# What a phage tail tube protein asks of a small binder

The target is a phage tail tube protein from Xanthomonadaceae, possibly one domain of it. Proteins of this family stack into the tube that carries viral DNA towards the host cell. All the structures and outcomes described here were computed; none was measured in a laboratory.

Target sequence: MANPLKRMGKATIKVGDVTVESMPGATLSPGGIARTTVNGANKVLGFTETPAPSHLEFSVAVKRGFQPSSLHTDNASIVFTTDTGQVYTISNAWSLNAPNMDSGAGTAAYVFEGPEATEVVG

Starting design, a minibinder of 77 residues: SKKYKPIKIDIKGLSEDELRKILLEFMSKEDAEETLKALRESDPSEPNNSLGRKDGKNYWFIFYQKYGVLRVLEIIN

A model of the two together, with the target as the first chain:
């Protein structure tokens, strides 16, 4: 039976045909329209809009036989699923850099961006 | 904001035979048996994910066993 005090910690992330469980602390910004308020001297004038990409950061524990470069790709479908039930998808995502290896922590860190993420609702 | 409504299927209390019939609408018999095996071996308190292919389409399955819910997402690449 699930513990009602459980909070989001780990995520299951599908990148192409590869599925990984992230270390705690993965973050997803869905992207889309970002707005900036425009102020005048005596009143708010309105706002501007800019498109923002989706942005996903996560780390995985590096085990014997894992190839960190297997997730470094220029086109992948991503499904991001949290242990608290949130689901997002990103079509045509790309990794920004080769994975950042941390020997002290034993992890590989990844950054992906793509078009606006889609929230799975219902 | 961008939203997607999956195919959502109530699987609470279903036998494996009943679930198999549902899976066969979205995947091969071989894939369905592998999916059922994975569900038997999984931690039911966590979501379980699998892929199915049928008629040139790819589907991503998310099983929420503790809630008796299956979400089916069509993946377009």
């Amino acid at each position: 039976m699930a513990n009602p005090l459980k909070r989001m910690g780990k995520a299951t992330i599908k990148v192409g045909d590869v599925t990984v469980e992230s270390m705690p602390g993965a973050t997803l910004s869905p992207g889309g329209i970002a707005r900036t308020t425009v102020n005048g001297a005596n009143k708010v004038l309105g706002f501007t809009e800019t498109p923002a990409p989706s942005h996903l950061e996560f780390s995985v524990a590096v085990k014997r036989g894992f190839q960190p470069s297997s997730l470094h790709t220029d086109n992948a479908s991503i499904v991001f699923t949290t242990d608290t039930g949130q689901v997002y998808t990103i079509s045509n995502a790309w990794s920004l850099n080769a994975p950042n290896m941390d020997s002290g922590a034993g992890t590989a860190a990844y950054v992906f961006e793509g078009p606006e993420a889609t929230e799975v609702v219902g | 904001s961008k939203k997607y409504k999956p195919i959502k299927i109530d699987i609470k209390g279903l036998s494996e035979d009943e679930l198999r019939k549902i899976l066969l609408e979205f995947m091969s018999k071989e894939d369905a048996e592998e999916t059922l095996k994975a569900l038997r071996e999984s931690d039911p308190s966590e979501p379980n994910n699998s892929l199915g292919r049928k008629d040139g389409k790819n589907y991503w399955f998310i099983f929420y066993q503790k809630y008796g819910v299956l979400r089916v997402l069509e993946i377009i690449n």

## The starting design and how it sits

The binder's leading loop ran along the target's final strand. The backbones of binder Lys2 and Tyr4 paired with the target's backbone there, at Glu119 for both and also at Val121 for Tyr4. The backbone of Lys2 also hydrogen-bonded to target Glu116, while the side chain of Lys3 formed a salt bridge with target Glu119. Binder Pro6 and Leu73 rested against target Val120, and the side chain of Arg71 hydrogen-bonded to the backbone of target Gly122.

Further across, binder Trp60 lay against target Lys14 and Val79, Ile62 against Val87, and Pro47 against Thr81. At the end of the chain, binder Asn77 hydrogen-bonded to target Ser77. The surface was therefore mixed: valines on the strands, with lysines and acidic residues around them.

This design was the first reference. Each variant below was compared with the reference of its moment, and replaced it only if it was predicted to be better.

## The leading loop and the third strand

The first variant combined four swaps: threonine in place of Tyr4 in the leading loop, glutamine in place of Ser45 and glutamate in place of Lys66 in two other loops, and leucine in place of Trp60 on the third strand. Together they were predicted to be strongly beneficial, and all four were carried into a new reference. Thr4 kept the backbone pairing with target Glu119 and Val121 and touched Thr118 as well as Val120. Leu60 kept Val79 but gave up Lys14, Glu66 gained contact with target Ala2, and Gln45 only brushed Lys6. Elsewhere, binder Asn49 gained a hydrogen bond to target Thr81, and the side chain of Tyr64 gained one to the backbone of Gly85. The swaps came together, so none can be credited alone.

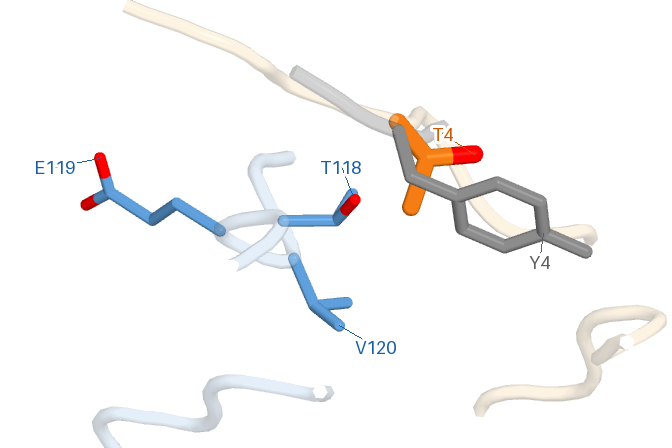
Threonine in place of Tyr4, with the old side chain in gray, the new one in orange, and the target's Thr118, Glu119 and Val120 in blue. Here and below, any dashes link polar atoms that lie close in one sampled model; a bond that most other predictions lack is treated as absent in the text.

The next variant put arginine in place of Lys5, also in the leading loop. It was predicted to be neutral, and the reference stayed as it was. Lys5 had made only slight contact with target Val121, whereas arginine lay more firmly against it. Both side chains are long and positively charged, which probably explains why so little changed.

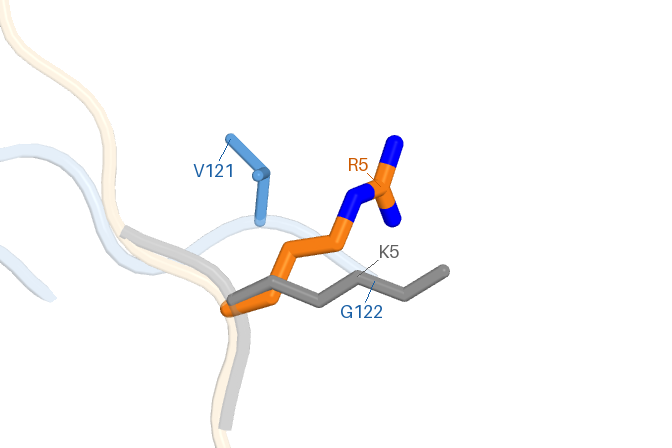
Arginine in place of Lys5, near the target's Val121 and Gly122.

## The loop at Glu46 and Pro47

Here tyrosine was tried in place of Glu46. Computed binding went down, so glutamate was kept. Glu46 had formed a salt bridge with target Lys10, although it also sat close to Asp83, which carries the same charge. Tyrosine rested on Lys10 but could not form the salt bridge, and that lost charge pairing is a likely part of the cost. Contacts from binder Lys8 to target Gly122 and from the backbone of Ile76 to Ser77 disappeared too.

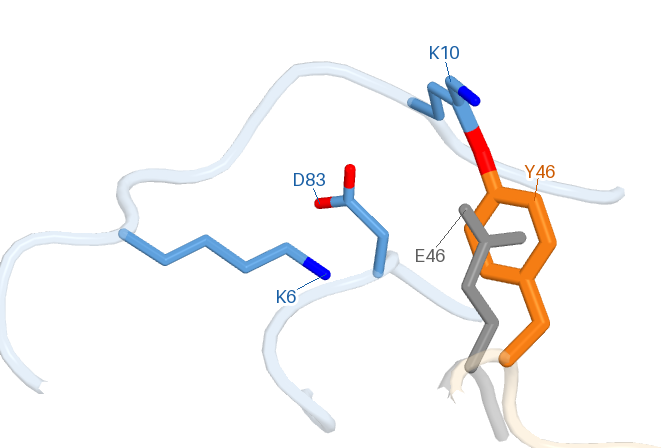
Tyrosine in place of Glu46, near the target's Lys6, Lys10 and Asp83.

One position along, arginine took the place of Pro47. This variant was far inferior by the computed score and was dropped. Pro47 had rested against target Thr81 and Asp83; with arginine, the model found no placement it could trust. Arginine's charge is opposite to that of Asp83, so charge alone does not account for the result. The side chain's much greater length may have suited this spot poorly.

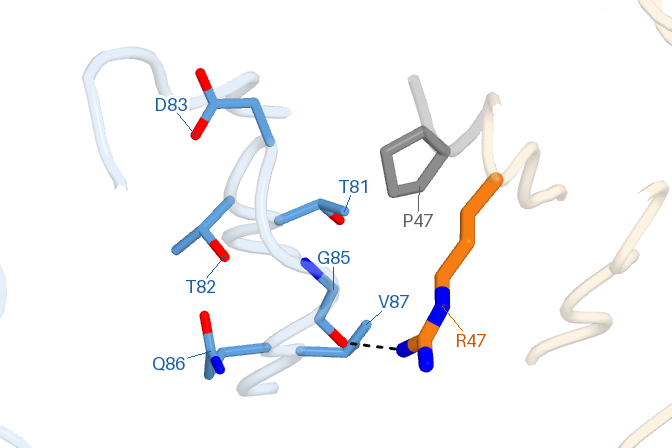
Arginine in place of Pro47, near the target's Thr81, Thr82, Asp83, Gly85, Gln86 and Val87.

## From the leading loop to the end of the chain

Four swaps then came as a set: arginine in place of Lys3 and valine in place of Pro6 in the leading loop, glutamate in place of Lys8 on the first strand, and glutamate in place of Leu60 on the third. The modelled interaction became much weaker, and none of the four was kept. In the reference, these residues had touched target Val121, Val120, Gly122 and Val79 in turn. The variant had no dependable pose, so its own contacts cannot be read. A charged glutamate facing Val79 is one plausible problem, but the set does not show which swap did the harm.

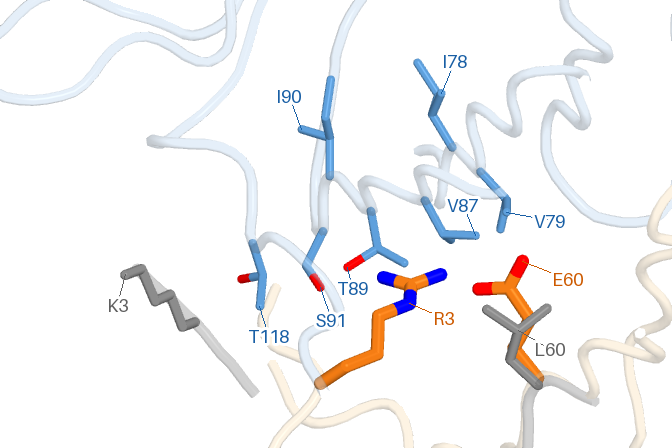
Arginine in place of Lys3 and glutamate in place of Leu60, with the variant laid onto the earlier design's pose, near the target's Ile78, Val79, Val87, Thr89, Ile90, Ser91 and Thr118.

At the very end of the chain, methionine replaced Asn77. The swap was predicted to be beneficial, and the design carrying Met77 became the reference. Asn77 had hydrogen-bonded to target Ser77; methionine gave that up and lay against Gly16 instead. Binder Tyr67 also lost its contact with Ala2. It seems that a greasy side chain suited this edge at least as well as a polar one, though the contacts alone would not have foretold the gain.

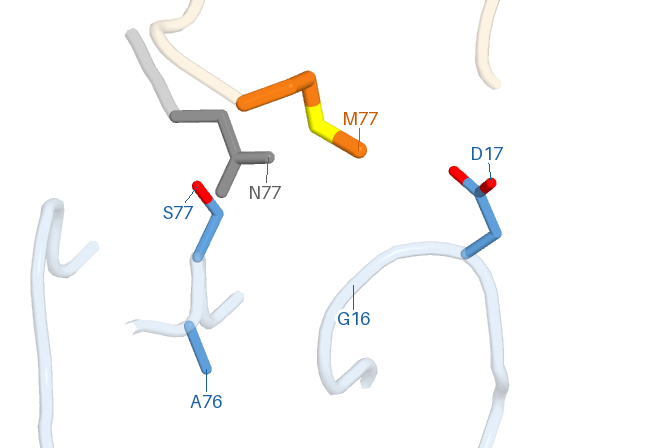
Methionine in place of Asn77, near the target's Gly16, Asp17, Ala76 and Ser77.

On the first strand, tyrosine was tested in place of Lys8. Computed binding fell a long way, and Lys8 stayed. It had made only a light contact with target Gly122, and the variant was not placed reliably, so the contacts do not explain so large a drop.

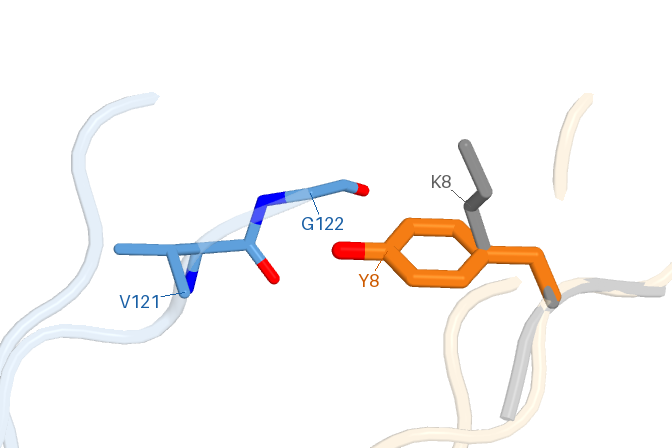
Tyrosine in place of Lys8, with the variant laid onto the earlier design's pose, near the target's Val121 and Gly122.

## The second strand and the loops around it

Alanine in place of Leu51, on the second strand, was the next swap. It was predicted to be strongly deleterious, and leucine was retained. Leu51 had rested against target Asp17, while alanine only grazed Lys14. Binder Glu46 also lost Asp83, and Met77 lost Gly16. New contacts from Tyr67 to Ala2, and from the side chain of Arg71 to the backbone of Gly85, did not make up for this. The simplest inference is that alanine was too small to fill leucine's place.

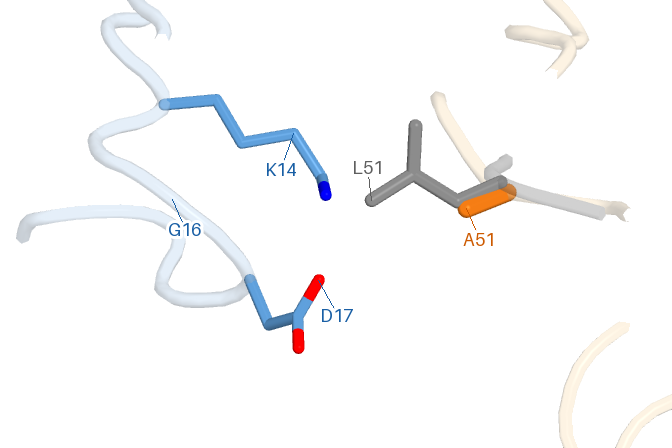
Alanine in place of Leu51, near the target's Lys14, Gly16 and Asp17.

Another set followed: arginine in place of both Lys2 and Lys5, serine in place of Pro6, and asparagine in place of Tyr67, all in loops. It scored far below the reference in the computed comparison, which was left unchanged. Lys2 had held the target's edge through its backbone, at Glu116 and Glu119, and Pro6 had covered Val120; Lys5 and Tyr67 had made only slight contact. No trustworthy pose emerged to show what was lost. Arginine at position 5 had been neutral alone, so the trouble more likely lay with the other swaps or the combination.

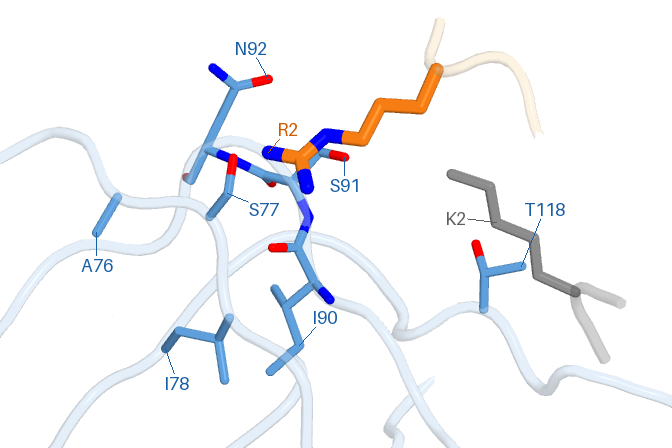
Arginine in place of Lys2, with the variant laid onto the earlier design's pose, near the target's Ala76, Ser77, Ile78, Ile90, Ser91, Asn92 and Thr118.

The following variant changed glutamine to glutamate at Gln45, put lysine in place of Asn49 on the second strand, aspartate in place of Glu66, and threonine in place of Ile76. The prediction was strongly deleterious, and all four were discarded. Lys49 exchanged the hydrogen bond to target Thr81 for one to Thr12, and lay against Lys14 and Thr81. Glu45 lost Gln45's contact with Ala2, and Asp66 only skimmed Met1 where Glu66 had rested on Ala2. Thr76 kept its backbone hydrogen bond to Ser77. Binder Glu46 and Pro47 both lost Asp83. Placing a lysine beside target Lys14 brings like charges together, a possible cost, but the four effects cannot be separated.

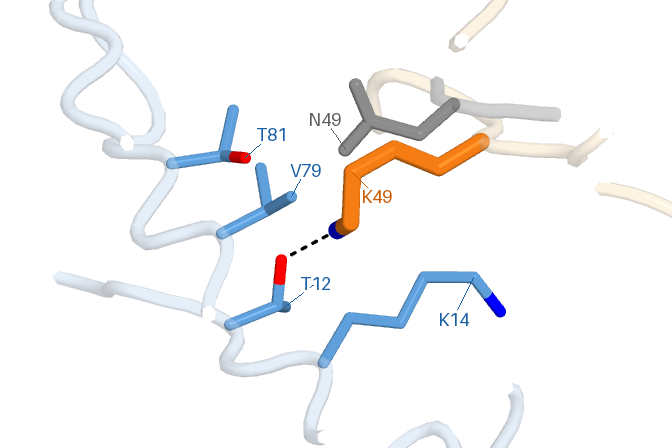
Lysine in place of Asn49, near the target's Thr12, Lys14, Val79 and Thr81.

## The loop at Glu66 and the binder's first residues

Isoleucine was then tried in place of Glu66 by itself. The computed interaction was much weaker, and glutamate remained. Glu66 had rested against target Ala2, a small nonpolar residue that isoleucine might have been expected to suit. The variant had no pose worth interpreting, so the reason stays open.

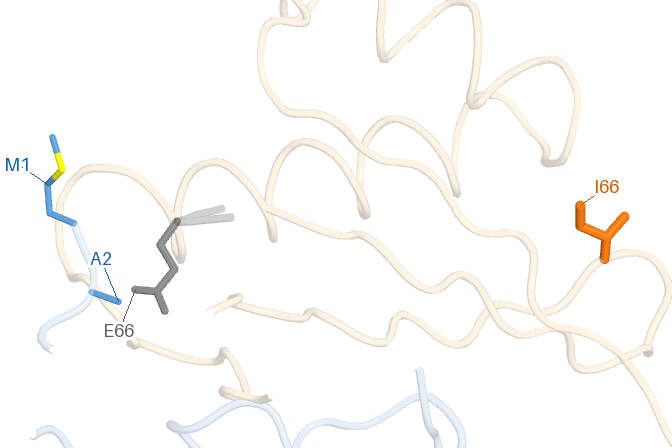
Isoleucine in place of Glu66, with the variant laid onto the earlier design's pose, near the target's Met1 and Ala2.

Next came asparagine in place of Lys2, aspartate in place of Lys8, glutamine in place of Pro47 and phenylalanine in place of Tyr64. Predicted binding dropped sharply, and the reference was unchanged. Before the swaps, Lys2 had held target Glu116, Thr118 and Glu119, and Pro47 had covered Thr81, Asp83 and Gly85. Lys8 and Tyr64 had touched the target only lightly. Again the pose could not be trusted. Two positive charges were removed and one negative charge added, which may not suit an edge containing Glu116 and Glu119, but no single swap can be blamed.

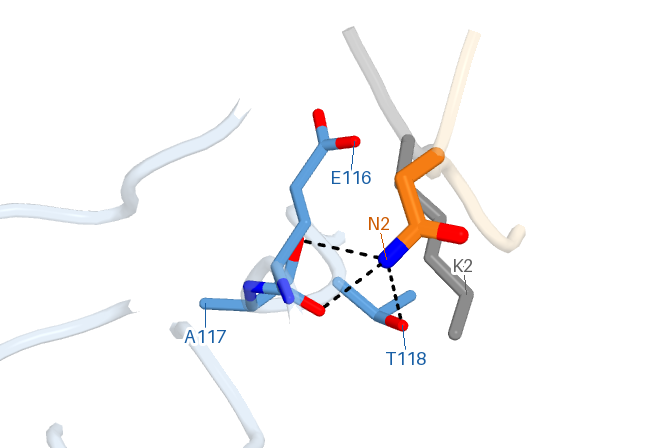
Asparagine in place of Lys2, near the target's Glu116, Ala117 and Thr118.

Position 5 was revisited with alanine in place of Lys5. By the score, this variant was predicted to be inferior, and Lys5 was kept. Both side chains touched target Val121 only lightly, and binder Met77 even gained contact with Ser77, so the contacts explain little. Alanine lacks the positive charge that lysine and arginine share, and that may be what mattered.

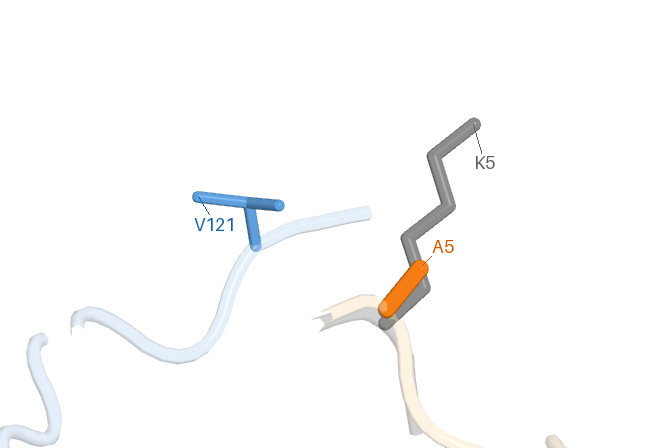
Alanine in place of Lys5, near the target's Val121.

## Pro47 again, and Asn49 beside it

Valine in place of Pro47 made a gentler test of that loop than arginine had. It was still predicted to be deleterious, and proline held its place. Valine kept target Thr81 but lost Asp83 and Gly85, and neighbouring Glu46 lost Asp83 as well. The smaller area of contact probably contributed.

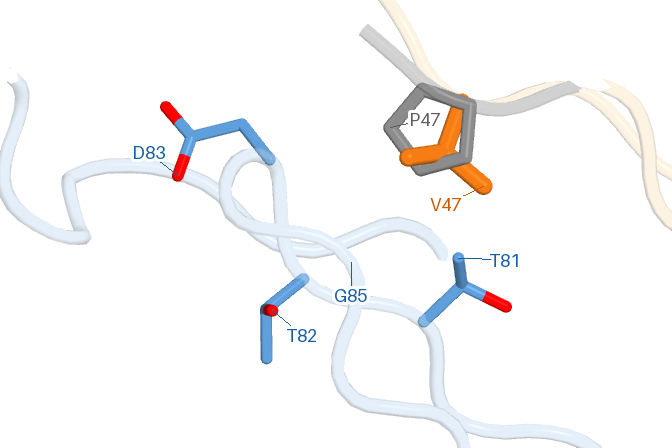
Valine in place of Pro47, near the target's Thr81, Thr82, Asp83 and Gly85.

A further set put serine in place of Pro6, glutamate in place of Lys8, isoleucine in place of Asn49 and asparagine in place of Tyr67. Its modelled interaction was far weaker, and nothing was carried forward. Ser6 gave up Val120 for backbone pairing with target Val121, and Glu8 had no lasting contact. Ile49 lay on Lys14 but could not keep the hydrogen bond to Thr81. The side chain of Asn67 did gain a hydrogen bond to the backbone of Ala2, and that of Arg71 gained one to the backbone of Gly85. Binder Glu46 lost Asp83, and Pro47 lost Thr81. Nonpolar isoleucine cannot replace asparagine's hydrogen bonding, which may be part of the story.

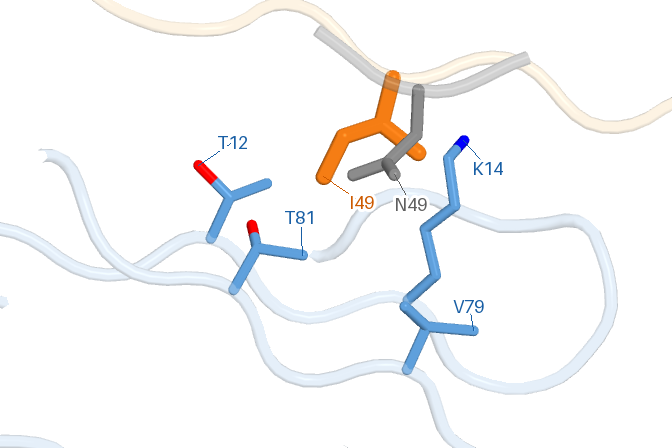
Isoleucine in place of Asn49, near the target's Thr12, Lys14, Val79 and Thr81.

## The fourth strand and the leading loop

On the fourth strand, tryptophan was placed where Arg71 had been. Computed binding went up, and Trp71 joined the reference. The side chain of Arg71 had hydrogen-bonded to the backbone of target Gly122. Tryptophan gave up that bond and spread over Val120, Val121 and Gly122, while binder Asn49 gained contact with Lys14. A large aromatic surface against two valines is a reasonable explanation for the gain.

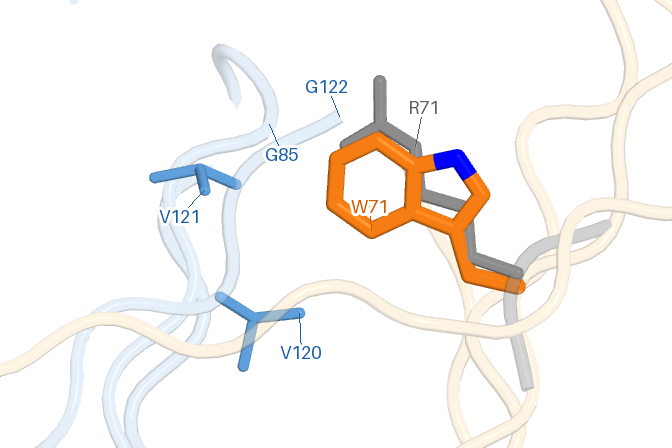
Tryptophan in place of Arg71, near the target's Gly85, Val120, Val121 and Gly122.

Lysine was then tried in place of Thr4. The prediction was strongly deleterious, and Thr4 stayed. Threonine had rested on target Thr118 and Val120 while its backbone paired with Glu119 and Val121. With lysine the pose was unreliable, so the fate of that pairing is unknown. A long, charged side chain may fit poorly against threonine and valine.

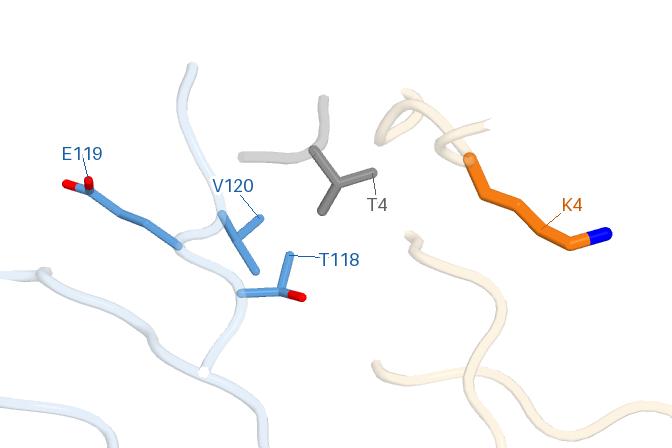
Lysine in place of Thr4, with the variant laid onto the earlier design's pose, near the target's Thr118, Glu119 and Val120.

One more set brought phenylalanine in place of Lys3, tyrosine in place of Leu60, leucine in place of Glu66 and tyrosine in place of Leu73. It was predicted to be far inferior to the reference, which stood. The original residues had touched target Val121, Val79, Ala2 and Val120 in turn, and the variant gave no secure pose to set against them. Three of the newcomers were bulky aromatics, which may have crowded the interface, but the cause cannot be narrowed further.

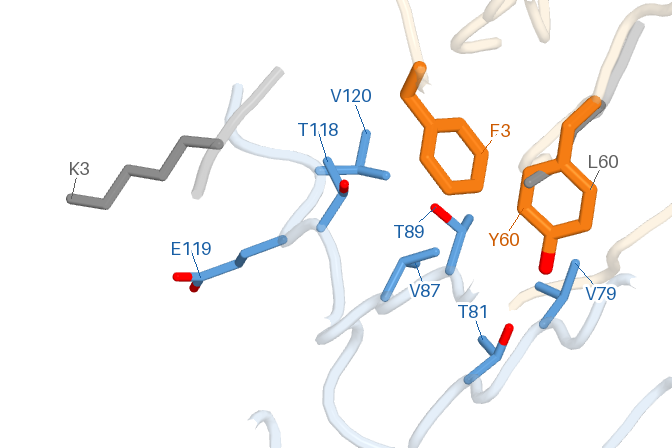
Phenylalanine in place of Lys3 and tyrosine in place of Leu60, with the variant laid onto the earlier design's pose, near the target's Val79, Thr81, Val87, Thr89, Thr118, Glu119 and Val120.

## The best design

The best design was the reference with Trp71. It differed from the start by Thr4, Gln45, Leu60, Glu66, Trp71 and Met77, and was predicted to bind far better.

Final design: SKKTKPIKIDIKGLSEDELRKILLEFMSKEDAEETLKALRESDPQEPNNSLGRKDGKNYLFIFYQEYGVLWVLEIIM

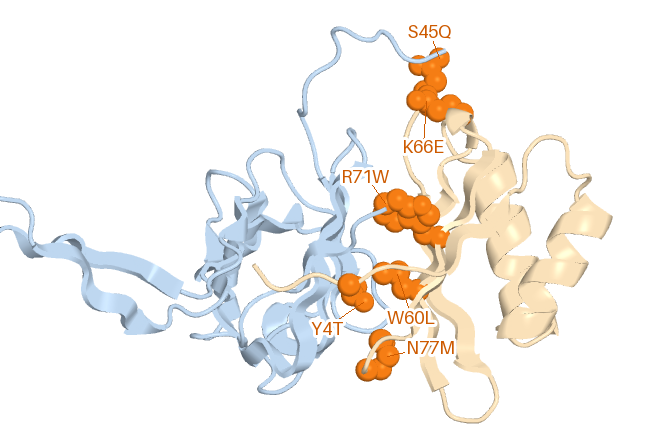
The whole final complex, with the target in pale blue, the binder in pale orange, and the side chains that differ from the start shown as orange spheres.

## What this target wants from a binder

The predictions favor a leading loop that pairs with the target's final strand through its backbone, at Lys2 and Thr4. Position 4 favored a small threonine over lysine; tyrosine was also workable there in the starting design. Position 5 favored a positive charge, as arginine matched lysine and alanine did worse. Lys8 is best left alone: tyrosine was costly by itself, and acidic replacements appeared only in sets that failed.

Against target Val120 and Val121, the predictions favor nonpolar surface, with Trp71 the clearest case and Pro6 and Leu73 beside it. Leu60 against Val79 fits the same pattern, although it arrived in a group. Leu51 needs its bulk, since alanine was much worse.

Near the target's lysines, Glu46 is favored for its charge; in the final model it formed salt bridges with Lys6 and Lys10. Pro47 beside it tolerated neither arginine nor valine. Asn49 is worth keeping for its hydrogen bond to Thr81, though its replacements were never tested alone. Glu66 is favored over isoleucine for reasons the contacts do not reveal, and methionine is favored over asparagine at position 77.

What to avoid, on these predictions, is trimming Leu51, removing the charge at Glu46 or Lys5, and putting a long charged side chain at position 4 or 47. Large aromatics need care too: tryptophan helped at position 71, but tyrosine hurt at positions 8 and 46.